Side-chain substitutions in a nanobody designed against SecA

The target was preprotein translocase subunit SecA from Bacillaceae.

Target sequence, possibly one domain of the protein: MIVVHYIEKNVELLNQLLKNVPNEGDVIHIKGRKGTVLNVNPVNDKHVNVIVELEVIKKVQILAKDDKKRRR

Starting nanobody, numbered sequentially along the chain: QVQLQESGGGLVQPGGSLTLSCAASGYFEDISYFGWFRQAPGKENEGVAAIIVGDGSTTYADSVKGRFTISRDNAKDTVYLRMNSLKPEDTAIYYCASSHVVIVNRQEFEYWGQGTQVTVSS

Folding the sequences together gives this model.
């Protein structure tokens, strides 16, 4: 079992204990965001840093207008 | 920690329908993936259906395609497995599973429920 640390822009998002380490190029979903694995960097025999690139979630597309029309 | 609680299992006749529910509690707001697994007596645990929270895409085992549907409610705390055209070979304990991170094409899950029994017999 390996502890995998998921890192975006030098910030650890979270870690998890996995049997199988992610591979570079894998498509992932983390914290509701889609992305890809850029790098897999072993730290030691029990810890791996996985660098990810995640899509940007645009808050501004959540409409600020009045919702009299039903949708959103 | 995320806690998962299955419900909705039971006894049904072949050809019948049943809907399983999985209620999530705890830190589930960051969950990226929910799935259903099953284990029949003497068999290995097998993946049945999964849903990716972010884009809503679903995957199914070949043995259940066209018969089972995974879905998630608007409150994001409950995941369902609608099972139609049930067969005796669908008899198993069904487990709900979830994870904060999922790698596409790998169904490894961090959190598991206790299971709910589904029995299909004439």
């Amino acid at each position: 079992m390996i502890v995998v640390h998921y890192i975006e822009k030098n910030v650890e998002l979270l870690n998890q204990l996995l049997k199988n380490v992610p591979n570079e190029g894998d498509v992932i979903h983390i914290k509701g965001r889609k992305g890809t694995v850029l790098n897999v960097n072993p730290v030691n025999d029990k810890h791996v840093n996985v660098i990810v690139e995640l899509e940007v979630i645009k808050k501004v597309q959540i409409l600020a207008k009045d919702d009299k029309k039903r949708r959103r | 920690q995320v806690q998962l609680q299955e419900s909705g299992g039971g006894l049904v006749q072949p050809g019948g329908s049943l809907t399983l529910s999985c209620a999530a509690s705890g830190y589930f707001e960051d969950i990226s993936y929910f799935g259903w697994f099953r284990q029949a007596p003497g068999k290995e645990n097998e993946g049945v259906a999964a849903i990716i929270v972010g884009d809503g895409s679903t995957t199914y085992a070949d043995s259940v395609k066209g018969r089972f549907t995974i879905s998630r409610d608007n409150a994001k705390d409950t995941v369902y497995l609608r099972m139609n055209s049930l067969k005796p070979e669908d008899t198993a304990i069904y487990y709900c599973a979830s994870s904060h991170v999922v790698i596409v094409n790998r169904q490894e899950f961090e959190y598991w429920g206790q299971g709910t029994q589904v029995t299909v017999s004439s």

Nothing was measured at the bench; all structures and effects on binding were computed by a model.

The first design carried Ser32→Arg in the binder's CDR1. Ser32 had no assignable contacts, since the starting nanobody could not be placed reliably on the target. Predicted binding was reduced. The variant's placement was also uncertain, leaving no structural explanation, and the starting sequence remained the reference, the best design so far.

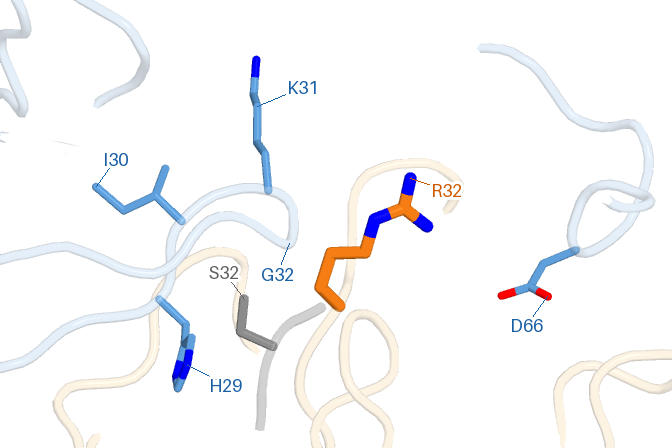
Ser32→Arg is shown with the old side chain in gray, the new one in orange, and target His29, Ile30, Lys31 and Gly32 in blue. Only one of the repeated predictions is pictured each time, with dashes for its possible hydrogen bonds; the text goes by what most predictions agree on, which may be fewer bonds.

The second design made the substitution Gly54→Leu in CDR2, where the glycine likewise had no known partner. Predicted affinity rose, and this design became the reference. The complex now had a well-defined arrangement, with Leu54 resting against target His29 and Gly32. Leucine supplies nonpolar surface and restricts a backbone that glycine leaves flexible, and either property may have helped.

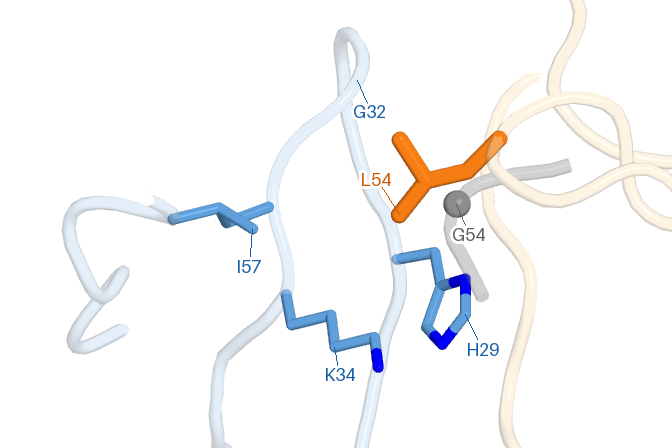
Gly54→Leu is shown with target His29, Gly32, Lys34 and Ile57.

The third design combined Val104→Pro and Arg106→Leu in CDR3. Val104 had lain against target Val27 and shared a backbone hydrogen bond with it, while Arg106 had formed a salt bridge with target Asp26 and a hydrogen bond to the backbone of target Val21. Predicted binding was greatly reduced. No dependable complex emerged, and because both substitutions removed hydrogen-bond donors, either could have been responsible.

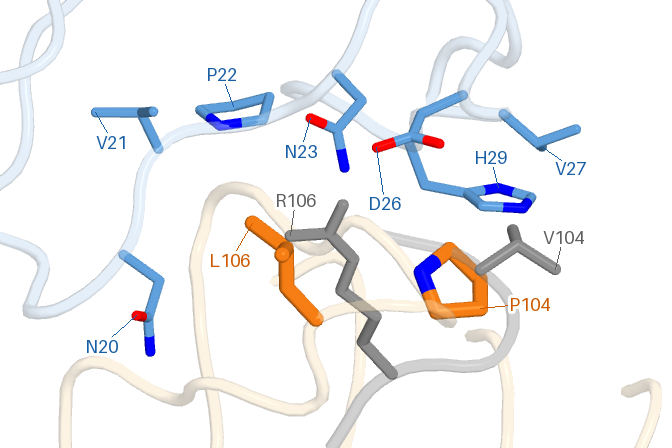
Val104→Pro and Arg106→Leu appear with target Val21, Pro22, Asp26 and Val27.

The fourth design paired Ser32→Asn with Glu108→Ser. Ser32 had only grazed target His29, Ile30 and Lys31. Glu108, in CDR3, had touched target Leu18 and Asn20, hydrogen-bonding to both the side chain and backbone of the latter. Predicted affinity fell. Asn32 remained marginal to the interface, and Ser108 kept the Leu18 contact and the backbone bond but lost the other interactions with Asn20. Binder Ile103 gained a contact with target Ile28. Serine may have been too short to replace glutamate, although its effect was not isolated.

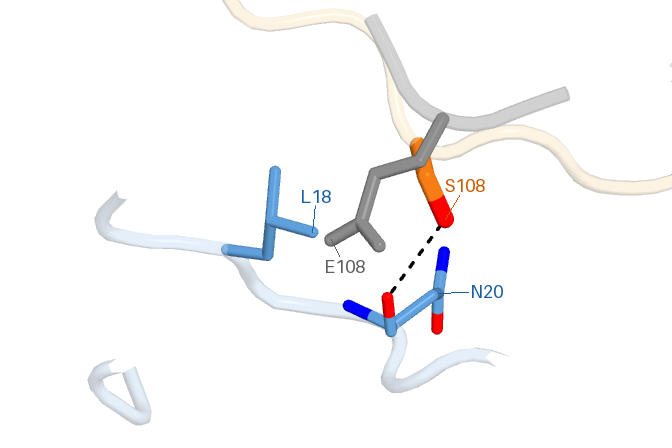
Glu108→Ser is shown with target Leu18 and Asn20, with the old binder laid onto the new pose.

The fifth design tested Val104→Pro alone, replacing the valine whose backbone paired with target Val27. Predicted affinity fell steeply, and the nanobody no longer had a settled position. Proline lacks an amide hydrogen and constrains the chain, so it probably disturbed a backbone pairing on which this particular reference depended.

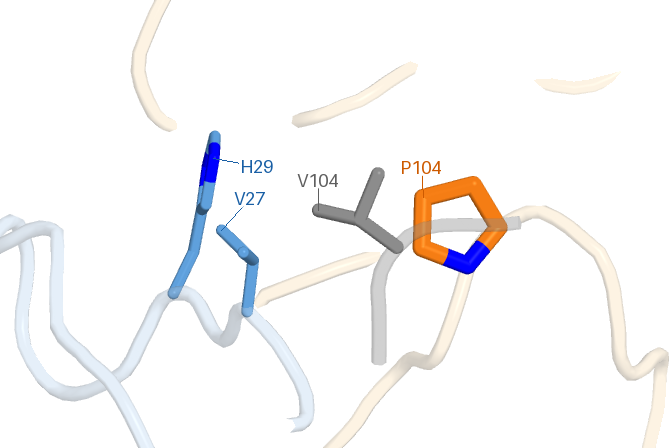
Val104→Pro is overlaid on the reference pose beside target Val27 and His29.

In the sixth design, Val101→Asp changed a CDR3 residue that had nestled among target Tyr6, Leu14, Gln16 and Ile30. The result was a large reduction in predicted binding. The variant could not be placed with confidence. Those target strand residues form a mostly nonpolar patch, where a carboxylate would probably shed its water with little compensation.

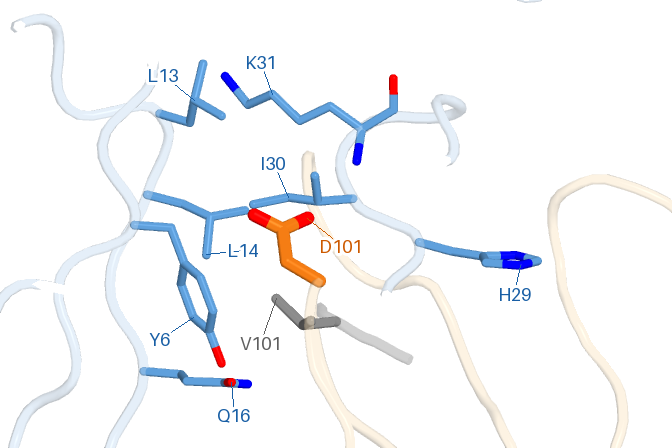
Val101→Asp is overlaid on the reference pose among target Tyr6, Leu14, Gln16 and Ile30.

The seventh design introduced Leu54→Tyr, where leucine had contacted target His29 and Gly32. Predicted binding was reduced, and the arrangement of the complex became uncertain. Since leucine had outperformed both glycine and tyrosine, the site seemed to suit an aliphatic side chain of moderate size.

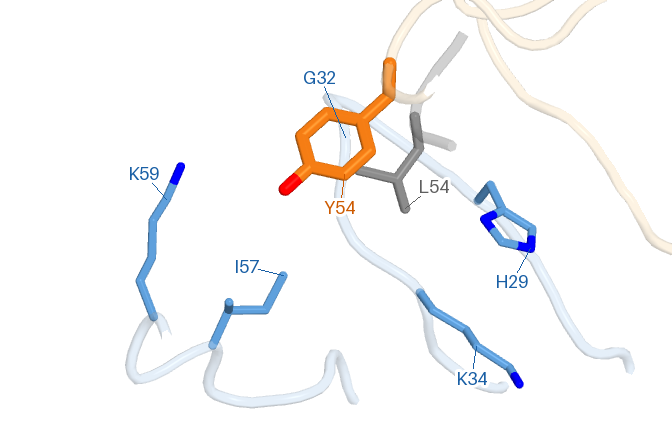
Leu54→Tyr is shown with target His29, Gly32, Lys34, Ile57 and Lys59.

The eighth design carried Ser99→Lys in CDR3, replacing a serine hydrogen-bonded to target Gln16. Predicted affinity fell sharply. No reliable contacts could be assigned, but a long, charged lysine plausibly did not fit where a small hydroxyl group had met the target strand.

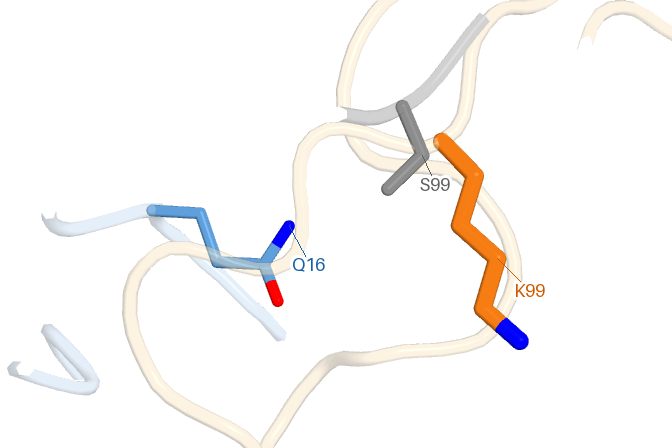
Ser99→Lys is overlaid on the reference pose beside target Gln16.

The ninth design joined Val104→Leu to Glu108→Phe. The valine had paired with target Val27, and the glutamate had engaged target Leu18 and Asn20. Predicted binding was much reduced, with no well-defined complex. Phenylalanine cannot make glutamate's side-chain hydrogen bonds, and leucine favors an extended backbone less than valine does, but the two possible costs could not be separated.

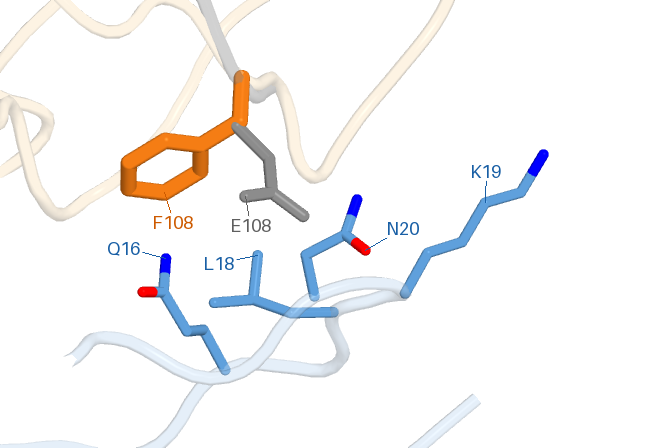
Glu108→Phe is overlaid on the reference pose with target Gln16, Leu18, Lys19 and Asn20.

The tenth design combined Ser99→Glu with Val102→Ser. Ser99 had bonded to target Gln16, while Val102 had leaned on target His29 and formed a backbone hydrogen bond with it. A large fall in predicted affinity followed, and the binder's position was unresolved. Crowding at position 99 or loss of packing and strand preference at position 102 could each account for this.

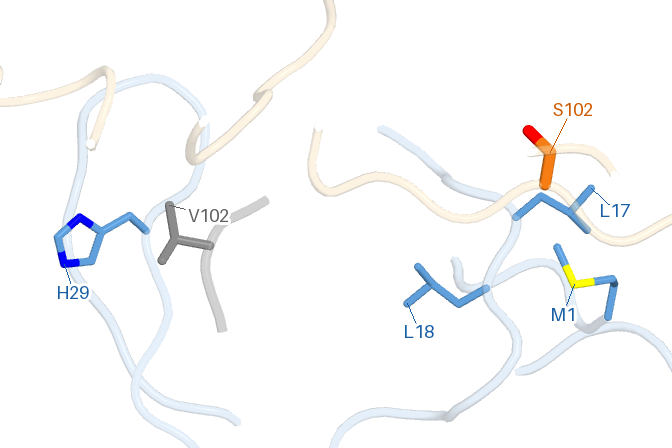
Val102→Ser is overlaid on the reference pose with target Met1, Leu17, Leu18 and His29.

The eleventh design made the substitution Val104→Arg at the contact with target Val27. Predicted binding was strongly reduced. The model found no trustworthy arrangement, so the cause could only be inferred: a flexible, charged side chain was probably a poor partner for a small hydrophobic one.

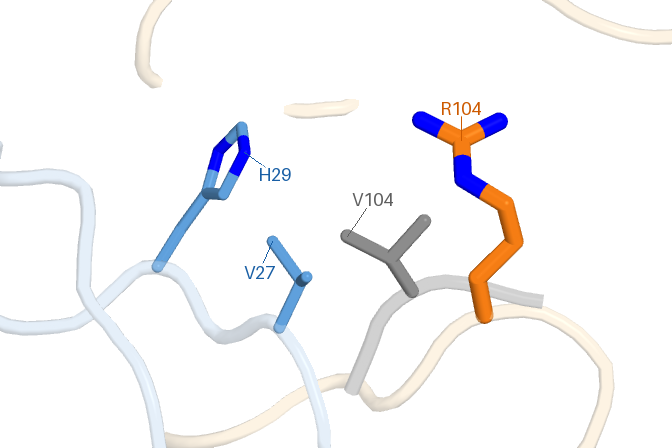
Val104→Arg is overlaid on the reference pose near target Val27 and His29.

The twelfth design carried Val102→Tyr, at the residue that met target His29 through both packing and a backbone hydrogen bond. Predicted binding was greatly improved, and this design, retaining Leu54, became the reference. Tyr102 preserved both interactions. Elsewhere, binder Ser32 now lay against His29 and hydrogen-bonded to its backbone, and binder Ile103 reached target Ile28. The aromatic ring may have given the histidine a broader surface and helped seat the neighboring residues.

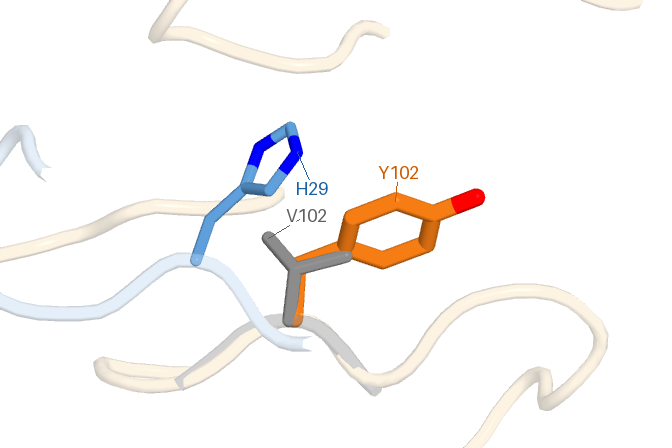
Val102→Tyr is shown with target His29.

The thirteenth design tested Arg106→Leu by itself, replacing the arginine that linked target Asp26 and the backbone of target Val21. Predicted affinity fell markedly. Leu106 settled against target Asn20 and Pro22, while binder Ile52 and Glu108 gained contacts with target His29 and Lys19, respectively. The added packing apparently could not replace a salt bridge and a hydrogen bond.

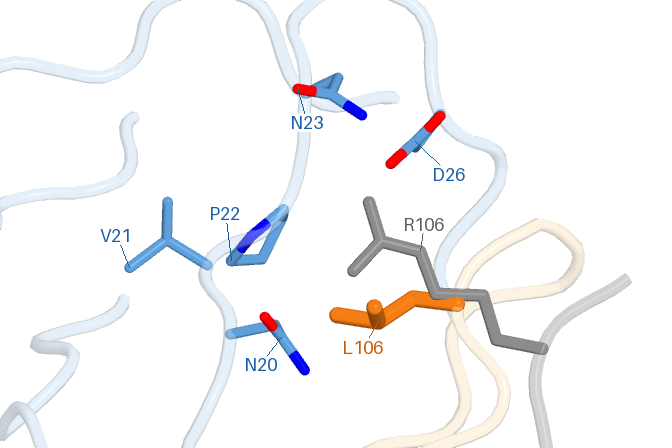
Arg106→Leu is shown with target Asn20, Val21, Pro22 and Asp26.

The fourteenth design introduced Asn105→Ser at a CDR3 position that had made no persistent contact with the target. Predicted binding was greatly reduced. Ser105 nevertheless formed a hydrogen bond to target Asp26, so the contacts did not explain the loss.

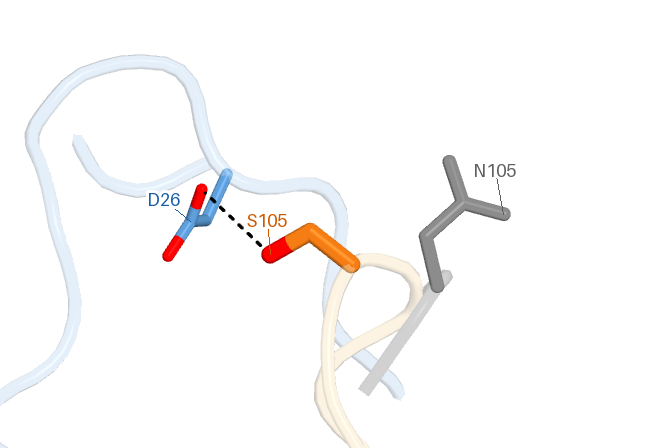
Asn105→Ser is shown with target Asp26.

The fifteenth design put Asn105→Ser and Arg106→Leu together, changing the unengaged asparagine and the arginine that held target Val21 and Asp26. Predicted affinity fell far below that of the reference. Ser105 bonded to Asp26, and Leu106 touched target Asn20 and Pro22. Binder Ser32 exchanged its bond to the backbone of target His29 for bonds to those of Lys31 and Gly32. His29 gained binder Ile52 as a partner but lost Leu54, and binder Glu110 lost a hydrogen bond to target Gln16. Each substitution had been costly alone, and neither rescued the other.

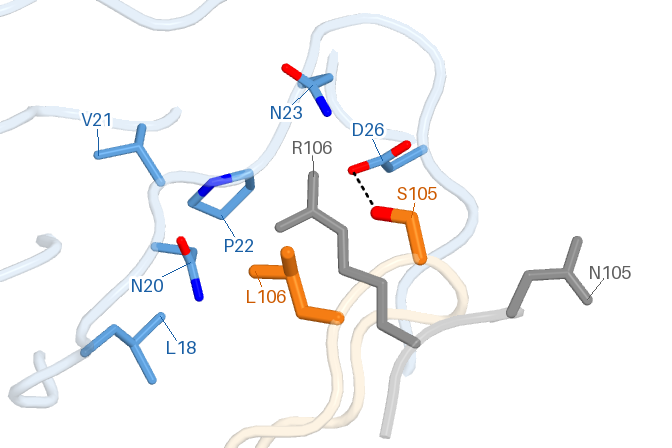
Asn105→Ser and Arg106→Leu appear with target Asn20, Val21, Pro22 and Asp26.

In the sixteenth design, Ser32→Ile replaced the serine that touched target His29 and hydrogen-bonded to its backbone. There was a steep fall in predicted affinity. Ile32 kept the contact but not the bond. Binder Asp30 also parted from target Lys31, binder Leu54 from His29, and binder Glu108 from the backbone of target Lys19. A bulky side chain without a hydroxyl group may have displaced the surrounding loops.

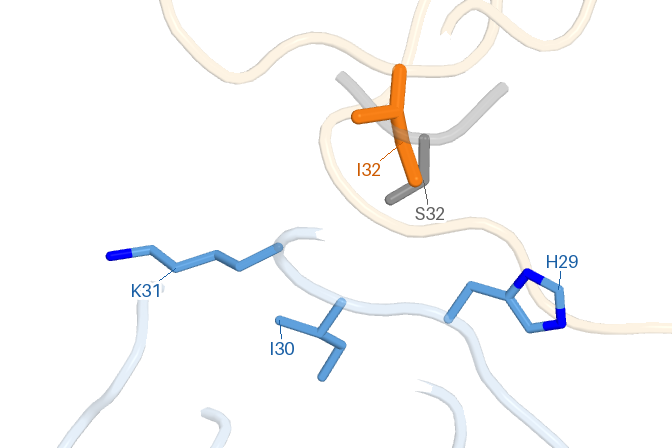
Ser32→Ile is shown with target His29, Ile30 and Lys31.

The seventeenth design carried Arg106→Thr, at the arginine bonded to target Val21 and Asp26. Predicted binding was reduced. Thr106 made no lasting contact, and binder Asp30 no longer touched target Lys31. Like leucine, threonine presumably lacked the reach and charge this site favored, although the contacts did not show why it cost less.

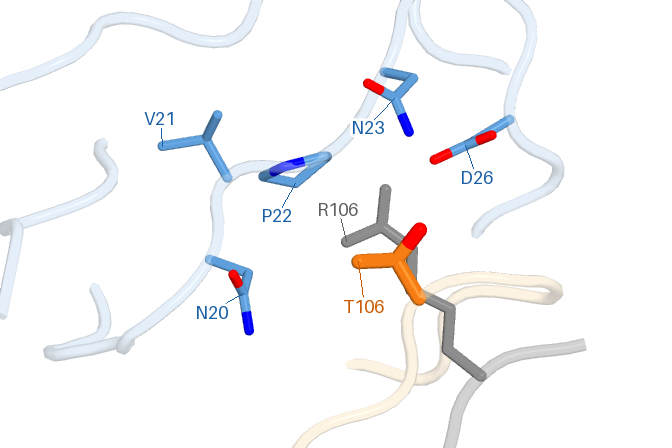
Arg106→Thr is shown with target Asn20, Val21, Pro22 and Asp26.

The eighteenth design combined Val104→Pro with Asn105→Ser. Val104 had contacted target Val27 and paired with its backbone, whereas Asn105 had lacked a regular partner. Predicted affinity rose, making this design the reference. Pro104 stayed against Val27 without the hydrogen bond, and Ser105 bonded to target Asp26. Binder Arg106 and Glu108 gained packing against target Pro22 and Lys19, respectively. Each substitution had been strongly unfavorable alone, so proline may have shaped the loop in a way that made the serine useful. However, proline had been tested alone only before Tyr102 was present, and the tyrosine might also have made the lost backbone bond dispensable.

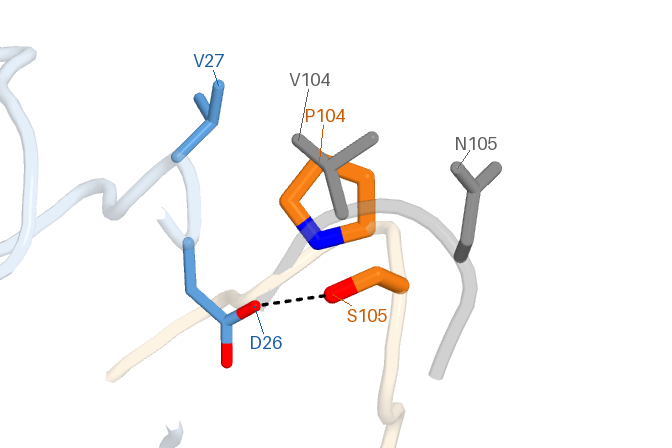
Val104→Pro and Asn105→Ser appear with target Asp26 and Val27.

The eighteenth design was the best overall, carrying Gly54→Leu, Val102→Tyr, Val104→Pro and Asn105→Ser. Its predicted binding was greatly improved over that of the starting nanobody, and its interface was modelled with confidence.

Its sequence was: QVQLQESGGGLVQPGGSLTLSCAASGYFEDISYFGWFRQAPGKENEGVAAIIVLDGSTTYADSVKGRFTISRDNAKDTVYLRMNSLKPEDTAIYYCASSHVYIPSRQEFEYWGQGTQVTVSS

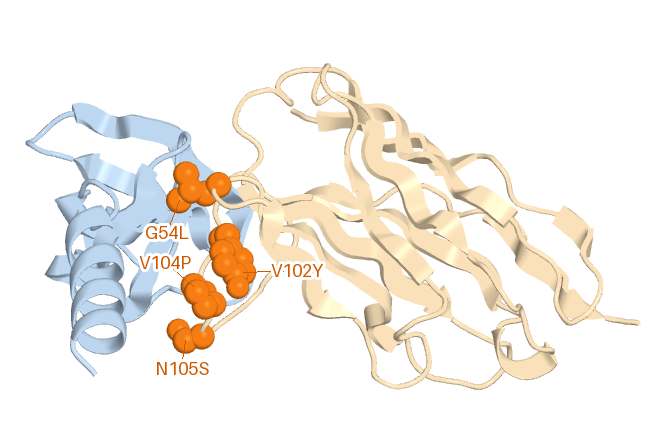
The whole final complex is shown with the target in pale blue, the binder in pale orange, and the side chains that differ from the start as orange spheres.

Taken together, the predictions favored a binder whose CDR3 ran along the target strand from Asp26 to Ile30. Nonpolar Val101 covered the patch around target Tyr6, Ile28 and Ile30, and Ile103 lay against target Pro22, Asp26 and Ile28. Target His29 was best served by three binder residues together: aromatic Tyr102 with its backbone hydrogen bond, small polar Ser32 and aliphatic Leu54. Around this center, the preferred designs kept Ser99 and Glu110 bonded to target Gln16, Glu108 at target Lys19 and Asn20, and the long, positive Arg106 beside target Val21 and Asp26.

The predictions disfavored charge at binder positions 101 and 104, long charged side chains at 99, larger residues at 32, tyrosine at 54, and shorter neutral replacements for Arg106. Proline at 104 and serine at 105 were favored only as a pair, in a binder that already carried Tyr102.